Side chains at the interface of a nanobody and a Streptomyces LysM protein

The starting design is a 124-residue nanobody modelled against a LysM peptidoglycan-binding domain-containing protein from Streptomyces, possibly just one domain of it. All structures and effects described here come from a structural model, so they are plausible but untested.

Target: MTGHQADRPTDPQLARAPGSPSTRQLWVVVRGDSLQSIAARHSGRVADWRRIAELNGIDDPSGLRPGRTLLLPGPAEY

Starting nanobody: AVQLQASGGGFVQPGGSLRLSCAASGFSSSNAAVGWFRQAPGKEREFVSYIIWSDGNTYYEDSVKGRFTISRDNSKNTVYLQMNSLRAEDTATYYCAAQIIVTYGNRDTIREYWGQGTQVTVSS

Co-folded model of the target and the binder:
Amino acid sequence: MTGHQADRPTDPQLARAPGSPSTRQLWVVVRGDSLQSIAARHSGRVADWRRIAELNGIDDPSGLRPGRTLLLPGPAEY
Amino acid sequence: AVQLQASGGGFVQPGGSLRLSCAASGFSSSNAAVGWFRQAPGKEREFVSYIIWSDGNTYYEDSVKGRFTISRDNSKNTVYLQMNSLRAEDTATYYCAAQIIVTYGNRDTIREYWGQGTQVTVSS
């Protein structure tokens, strides 16, 4: 039913009280995407998939479903 | 508060077209994905399309590619879904959704918002 990401809408850190602006980008998973293919397209390095997984709290990369939104690391985070 | 209002549903014959609108309000950040999911009776809600607010990149579920086009009007904070070549399997309640990056310090999360549905029925 609900996972650790807890439906993402219930963060007490609402947009009205943010810290610094994020340099991260959104990516919407589509059929055929893997963390590896996303990393290759975003940064040019397949190995960066681990950083994407860590950032998004993904323990099992095979669970990516179309429509899931990922945060991609900003340039300074590689 | 973020509010999403979907409209534009209706009845249409196979092969026809409809345009859905989603009026968004309460956005305070340009780091958002806004788009559409749909749910047919007895089925799970499924992704249809998103557009990324900041760069305009678009995403589509495979079964709607080439038939549906998502777009936005920045001056009205409105997202549109132009649905062409409609088929019976497109019959569903369509929901507007937004996912917004919220940042505290160096930690980001994605906050999700949903609008009410609008019915699309494709039948001869």
């Amino acid at each position: 039913m609900t996972g650790h990401q807890a439906d993402r809408p219930t963060d007490p850190q609402l947009a009205r009280a943010p810290g610094s602006p994020s340099t991260r980008q959104l990516w919407v998973v589509v059929r055929g995407d893997s963390l590896q293919s996303i990393a290759a397209r975003h940064s040019g390095r397949v190995a960066d998939w681990r950083r994407i997984a860590e950032l998004n709290g993904i323990d099992d990369p095979s669970g990516l479903r179309p429509g899931r939104t990922l945060l991609l690391p900003g340039p300074a985070e590689y | 508060a973020v509010q999403l209002q979907a409209s534009g549903g209706g009845f249409v014959q196979p092969g026809g077209s409809l345009r859905l609108s989603c009026a968004a309000s309460g956005f305070s950040s340009s780091n958002a994905a806004v788009g559409w999911f749909r749910q047919a009776p007895g089925k799970e809600r499924e992704f249809v399309s998103y557009i990324i607010w900041s760069d305009g990149n678009t995403y589509y579920e495979d079964s709607v590619k080439g038939r549906f086009t998502i777009s936005r009007d920045n001056s009205k904070n409105t997202v549109y879904l132009q649905m062409n070549s409609l088929r019976a399997e497109d019959t569903a309640t369509y929901y507007c959704a937004a996912q917004i990056i919220v940042t505290y310090g160096n930690r980001d999360t994605i906050r999700e918002y949903w609008g009410q549905g609008t019915q699309v029925t494709v039948s001869s």

Numbering runs sequentially along each chain, without an antibody scheme, and residues are the binder's unless assigned to the target.

The nanobody lies across the target's strands. Framework F47 and the CDR2 tyrosines Y50 and Y59 gather around target V28, while I52, I101 and I110 cover target L26. In CDR3, Q99 hydrogen bonds to target T69 and D108 forms a salt bridge with target R24. Framework E61 and D62 pair with target R31. This design is the first baseline.

The first variant combines Y104→L and R107→N, and predicted affinity is about unchanged. Leucine gives up the tyrosine's contacts with target Q13, A17 and P18, while asparagine finds target T10 and A15 in a shifted pose. Gains and losses may cancel, and the baseline stays.

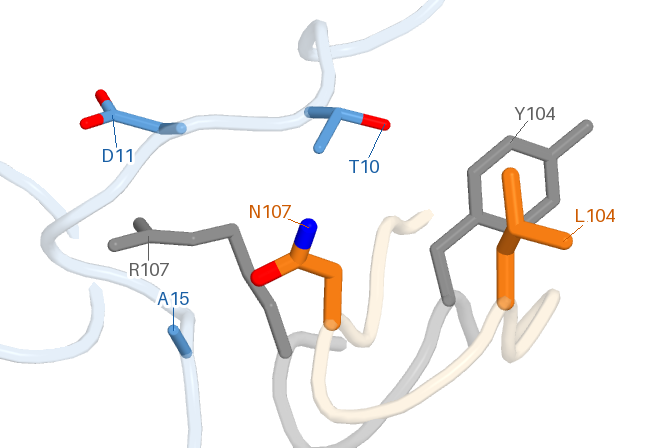
R107→N and Y104→L near target T10, D11 and A15, with the old binder laid onto the new pose, old side chains gray, new ones orange and target residues blue. Throughout, dashed lines are the polar contacts of just the one model drawn; the discussion ignores those that don't recur across predictions.

With A32→V, T109→H and R111→Y, predicted affinity is lower. T109 rests against target D11 in the baseline, and the other two only graze the target. All three replacements are bulky or branched, so crowding is possible, but there is no reliable pose to check.

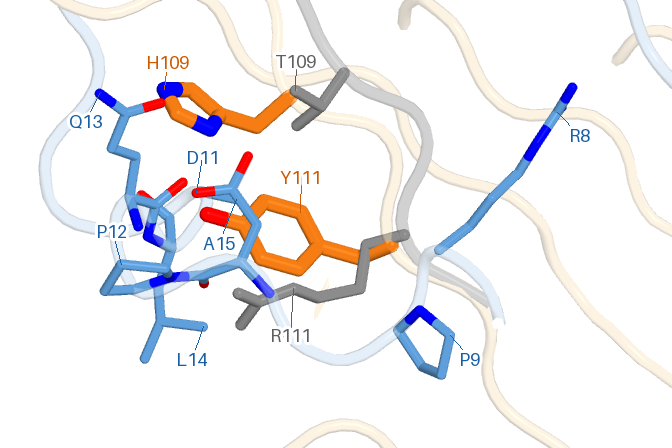
R111→Y and T109→H laid onto the earlier pose, beside target R8 through A15.

Y59→R with I110→A leaves predicted affinity about level and is not kept. As the pose shifts, arginine trades target V28 for W27 and forms a salt bridge with target D33, but also approaches the like charge of target R41. Alanine loses the isoleucine's close packing on the strands, which new contacts may offset.

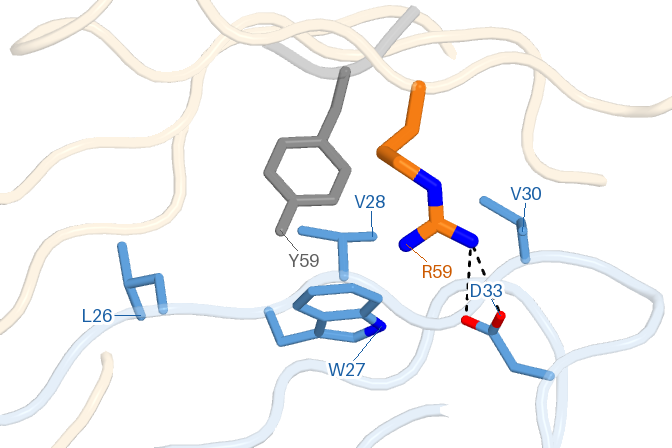
Y59→R with target W27, V28, V30 and D33.

Y59→D and R111→K also make little difference to predicted affinity, so the baseline stands. Aspartate keeps target V30 but loses V28, and lysine loses only glancing contacts. The ring at 59 appears dispensable.

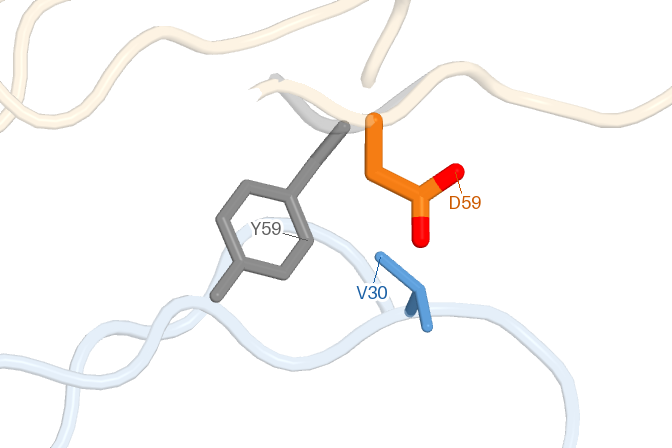
Y59→D beside target V30, with the old binder laid onto the new pose.

Pairing I52→D with I110→A lowers predicted affinity. Both isoleucines cover target L26, and without them the binder cannot be placed reliably. Since I110→A is tolerated alongside Y59→R, suspicion falls on putting a charge beside that leucine, though the aspartate is not tested alone.

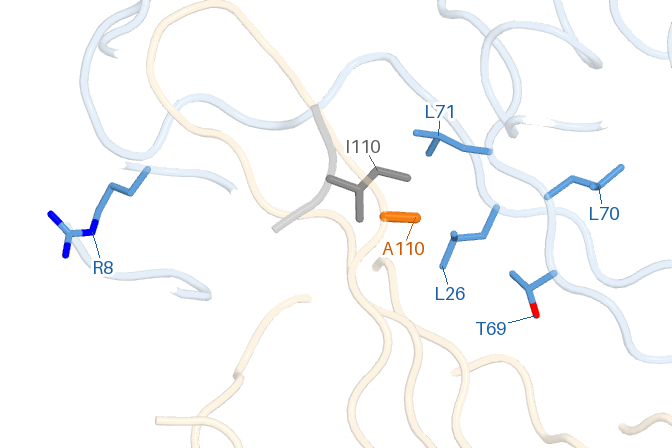
I110→A with target L26, T69, L70 and L71.

For N31→E with Y104→H, predicted affinity is higher. The longer glutamate lies against target L26, which asparagine only brushes, while histidine lets go of the tyrosine's loop contacts. The pose shifts, I110 leaves target T69, and the G105 backbone gains a hydrogen bond to target R16. Either substitution could be responsible, and both enter the baseline.

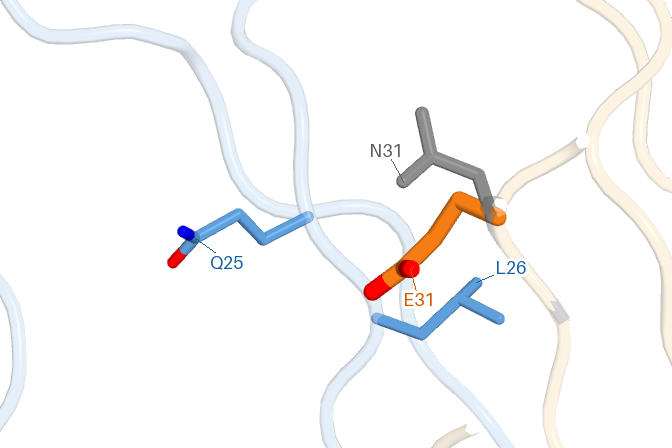
N31→E beside target Q25 and L26, with the old binder laid onto the new pose.

T109→K, I110→D and R111→A together give much lower predicted affinity. Of the original residues, only I110 is firmly engaged, against target L26 and L71. No dependable pose emerges, but burying a carboxylate between leucines is a likely cost.

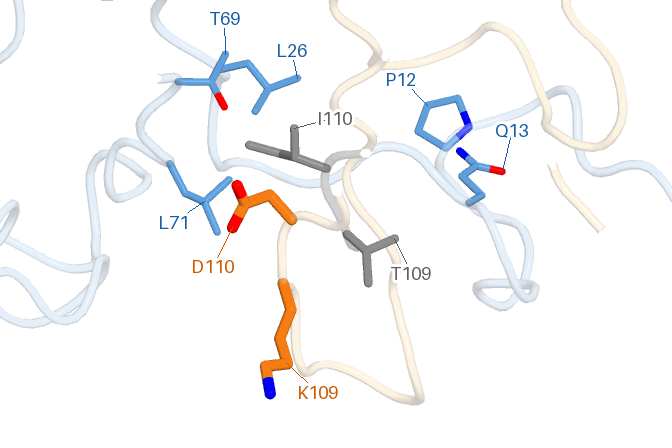
I110→D and T109→K with target P12, Q13, L26 and L71.

N106→G plus E112→L lowers predicted affinity and leaves the pose uncertain. In the baseline, N106 lies along target A15 and R16 and hydrogen bonds to the latter's backbone. Glycine removes the side chain and may loosen the loop, apparently outweighing any relief from removing E112's charge near target D7.

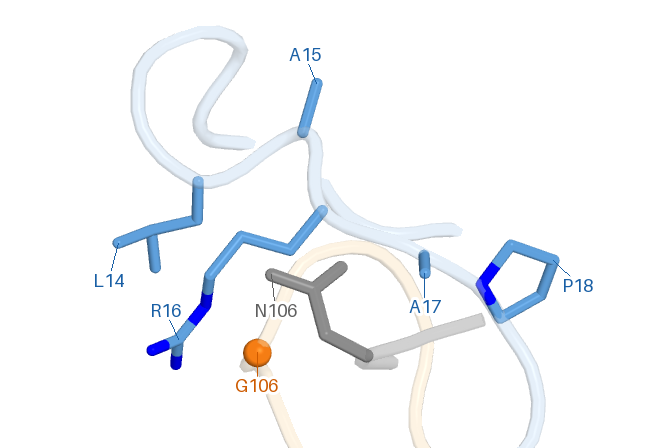
N106→G beside target L14 through P18.

The variant with I101→V, H104→S and R107→I has higher predicted affinity and becomes the baseline. Valine keeps target L26 but loses L71, and serine, like histidine, has no lasting contact. Isoleucine stays on target A15 without the arginine's hydrogen bond to the target Q13 backbone. Contacts are also lost elsewhere, so they do not explain the gain.

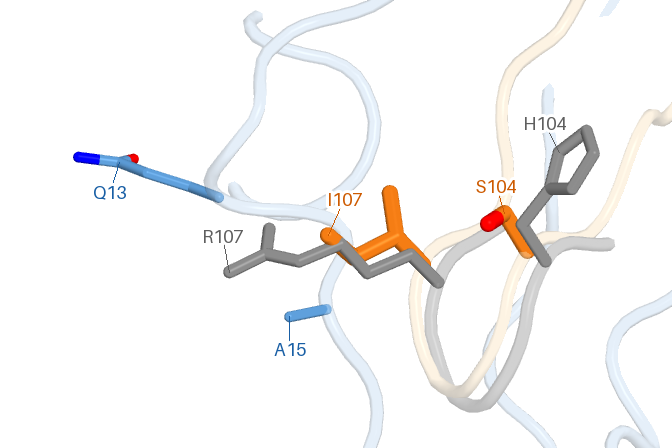
R107→I and H104→S with target Q13 and A15.

Q99→H and E112→L raise predicted affinity. Glutamine at this stage only rests against target T69, whereas histidine also hydrogen bonds to it. Leucine loses a backbone hydrogen bond with target A6 but removes an acid from the neighborhood of target D7. Elsewhere, I110 gains target L70 and D62 loses its salt bridge. Either substitution may help, and both are carried forward.

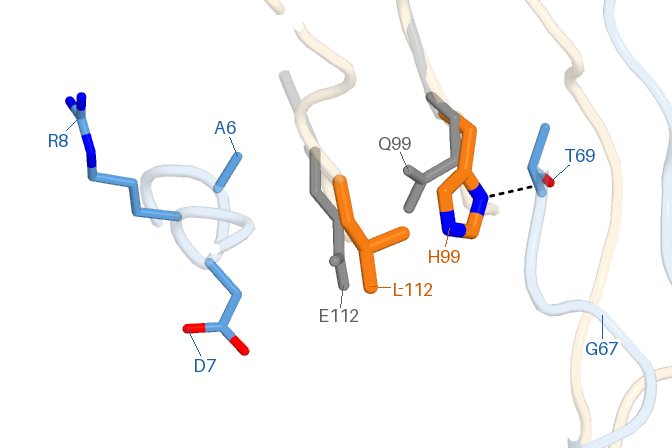
Q99→H and E112→L with target A6, D7, G67 and T69.

With A32→W, H99→A and N106→M, predicted affinity is much lower. The side chains that hydrogen bond to target T69 and R16 disappear, and a large ring replaces a methyl near target L26. Without a trustworthy pose, these possible costs cannot be separated.

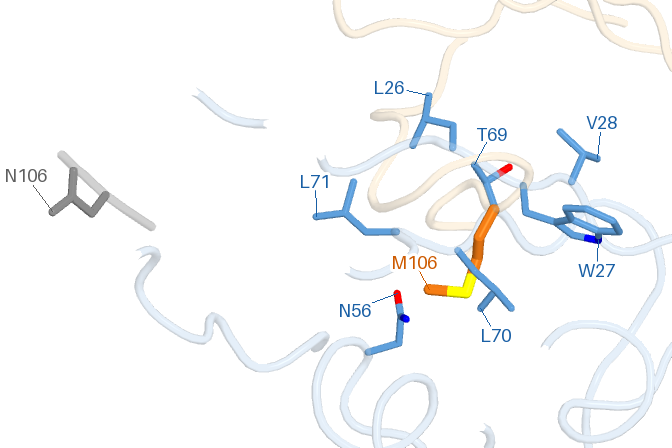
N106→M laid onto the earlier pose, in a view that includes target L26, V28, T69 and L71.

L112→I with Y113→E sharply lowers predicted affinity. Isoleucine, like leucine, only skims the target near A6, and glutamate loses the tyrosine's light touch on target Q5. The pose shifts, but such small contact changes hardly account for the drop. Y113 may help support CDR3 itself.

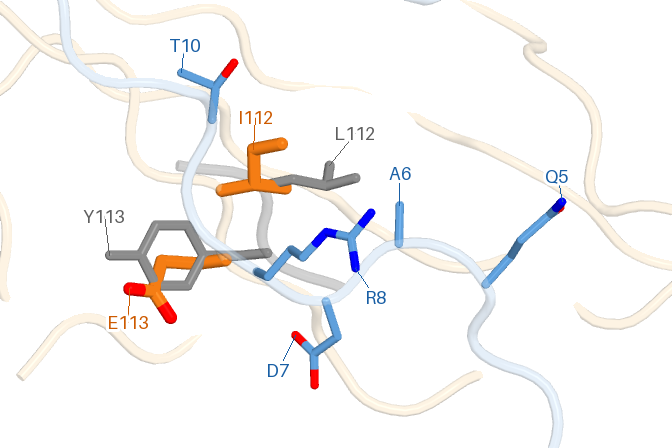
L112→I and Y113→E with target Q5, A6, D7 and R8.

Combining Y50→L, D108→G and L112→W makes predicted affinity far lower, with no convincing pose. The baseline has Y50 on target V28, D108 bridging target R16 and R24, and L112 scarcely engaged. Losing the ring or the paired charge could each be costly.

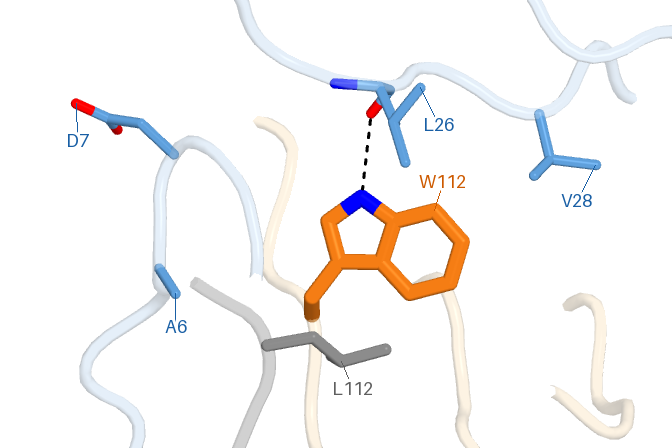
L112→W with target A6, D7, L26 and V28.

For Y50→K, N106→W and R111→I, predicted affinity is again much lower. Lysine brings charge to the position covering target V28, tryptophan replaces the small amide at target R16, and R111's faint contact is with target R8. The first two changes look chemically ill suited, although the pose is unresolved.

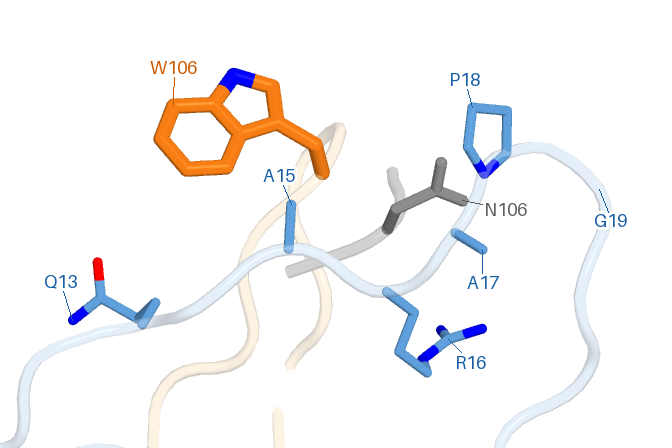
N106→W laid onto the earlier pose, near target A15 through G19.

G105→A, N106→E and Y113→D send predicted affinity far lower. The first two alter the segment beside target R16, where flexibility and a short neutral side chain may matter. The third puts an acid where tyrosine brushes target Q5. The model finds no clear placement.

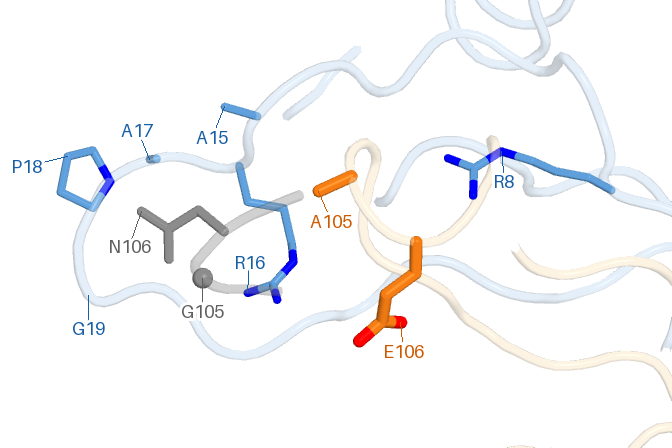
N106→E and G105→A laid onto the earlier pose, near target R8 and A15 through G19.

The pair I52→F and R111→D yields much lower predicted affinity. Phenylalanine presses on target L26, W27 and V28, where isoleucine makes only light contact, while Y59 moves off target V28. Aspartate loses the arginine's slight contact with target R8. The ring may disturb its neighbors, or the charge reversal may be the cost.

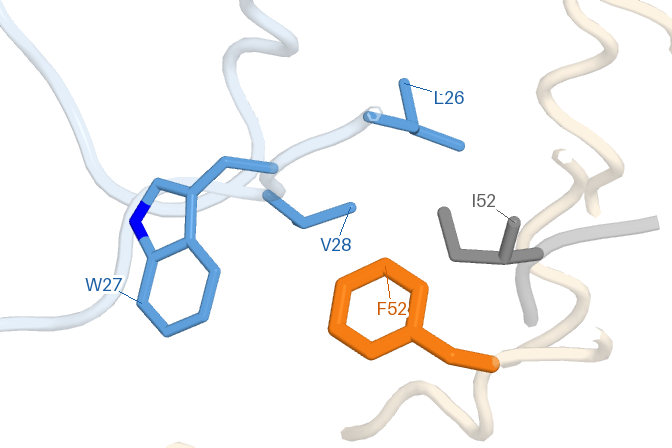
I52→F with target L26, W27 and V28.

With N106→Y and L112→E, predicted affinity is lower. Tyrosine preserves the backbone pairing with target R16 and reaches target P18 and G19, but loses the asparagine's additional bond to the R16 backbone. Glutamate meets target Q5, and H99 loses its hydrogen bond to target T69. The added contacts seem not to repay the lost ones.

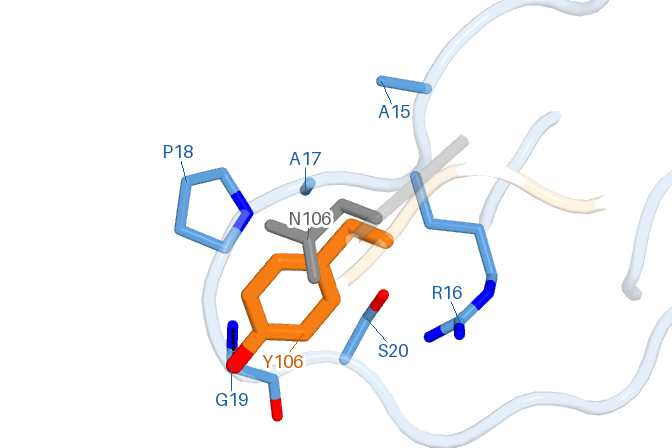
N106→Y beside target A15 through S20.

H99→Q together with N106→D gives far lower predicted affinity. Glutamine still hydrogen bonds to target T69, but aspartate loses every contact with target R16, and I107 leaves target A15 as the pose shifts. This points toward position 106, plausibly because aspartate cannot donate a side-chain hydrogen bond as asparagine does.

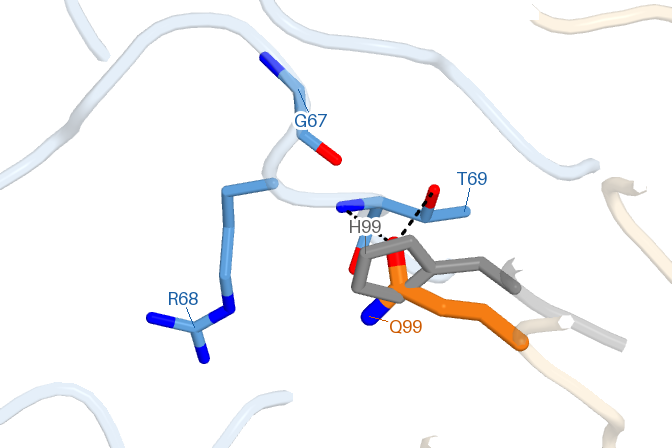
H99→Q with target G67, R68 and T69.

The best design is therefore the baseline carrying N31→E, Q99→H, I101→V, Y104→S, R107→I and E112→L. Its predicted affinity is much higher than that of the start, and its interface is modelled with moderate confidence.

Final nanobody: AVQLQASGGGFVQPGGSLRLSCAASGFSSSEAAVGWFRQAPGKEREFVSYIIWSDGNTYYEDSVKGRFTISRDNSKNTVYLQMNSLRAEDTATYYCAAHIVVTSGNIDTIRLYWGQGTQVTVSS

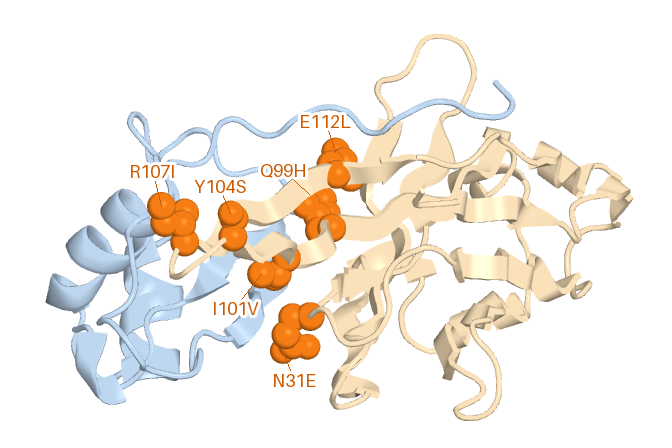
The final complex, with the target pale blue, the binder pale orange and side chains that differ from the start as orange spheres.

Because every variant carries several substitutions, preferences at single positions remain inferences. On the target's strands, the predictions favor largely nonpolar cover: F47 and Y50 on target V28, V101 and the long side chain of E31 on target L26, and I110 on target L70 and L71. A hydrogen-bonding residue at 99, here histidine, suits target T69. Along the target's loop, they favor asparagine at 106 for the backbone of target R16, an acid at 108 for target R16 and R24, and isoleucine at 107 against target Q13 and A15.

Positions 59 and 104 tolerate varied side chains. The predictions disfavor combinations that replace N106 or Y50, put an acid at 52, 110 or 113, enlarge 32 or 52, or remove the positive charge at 111.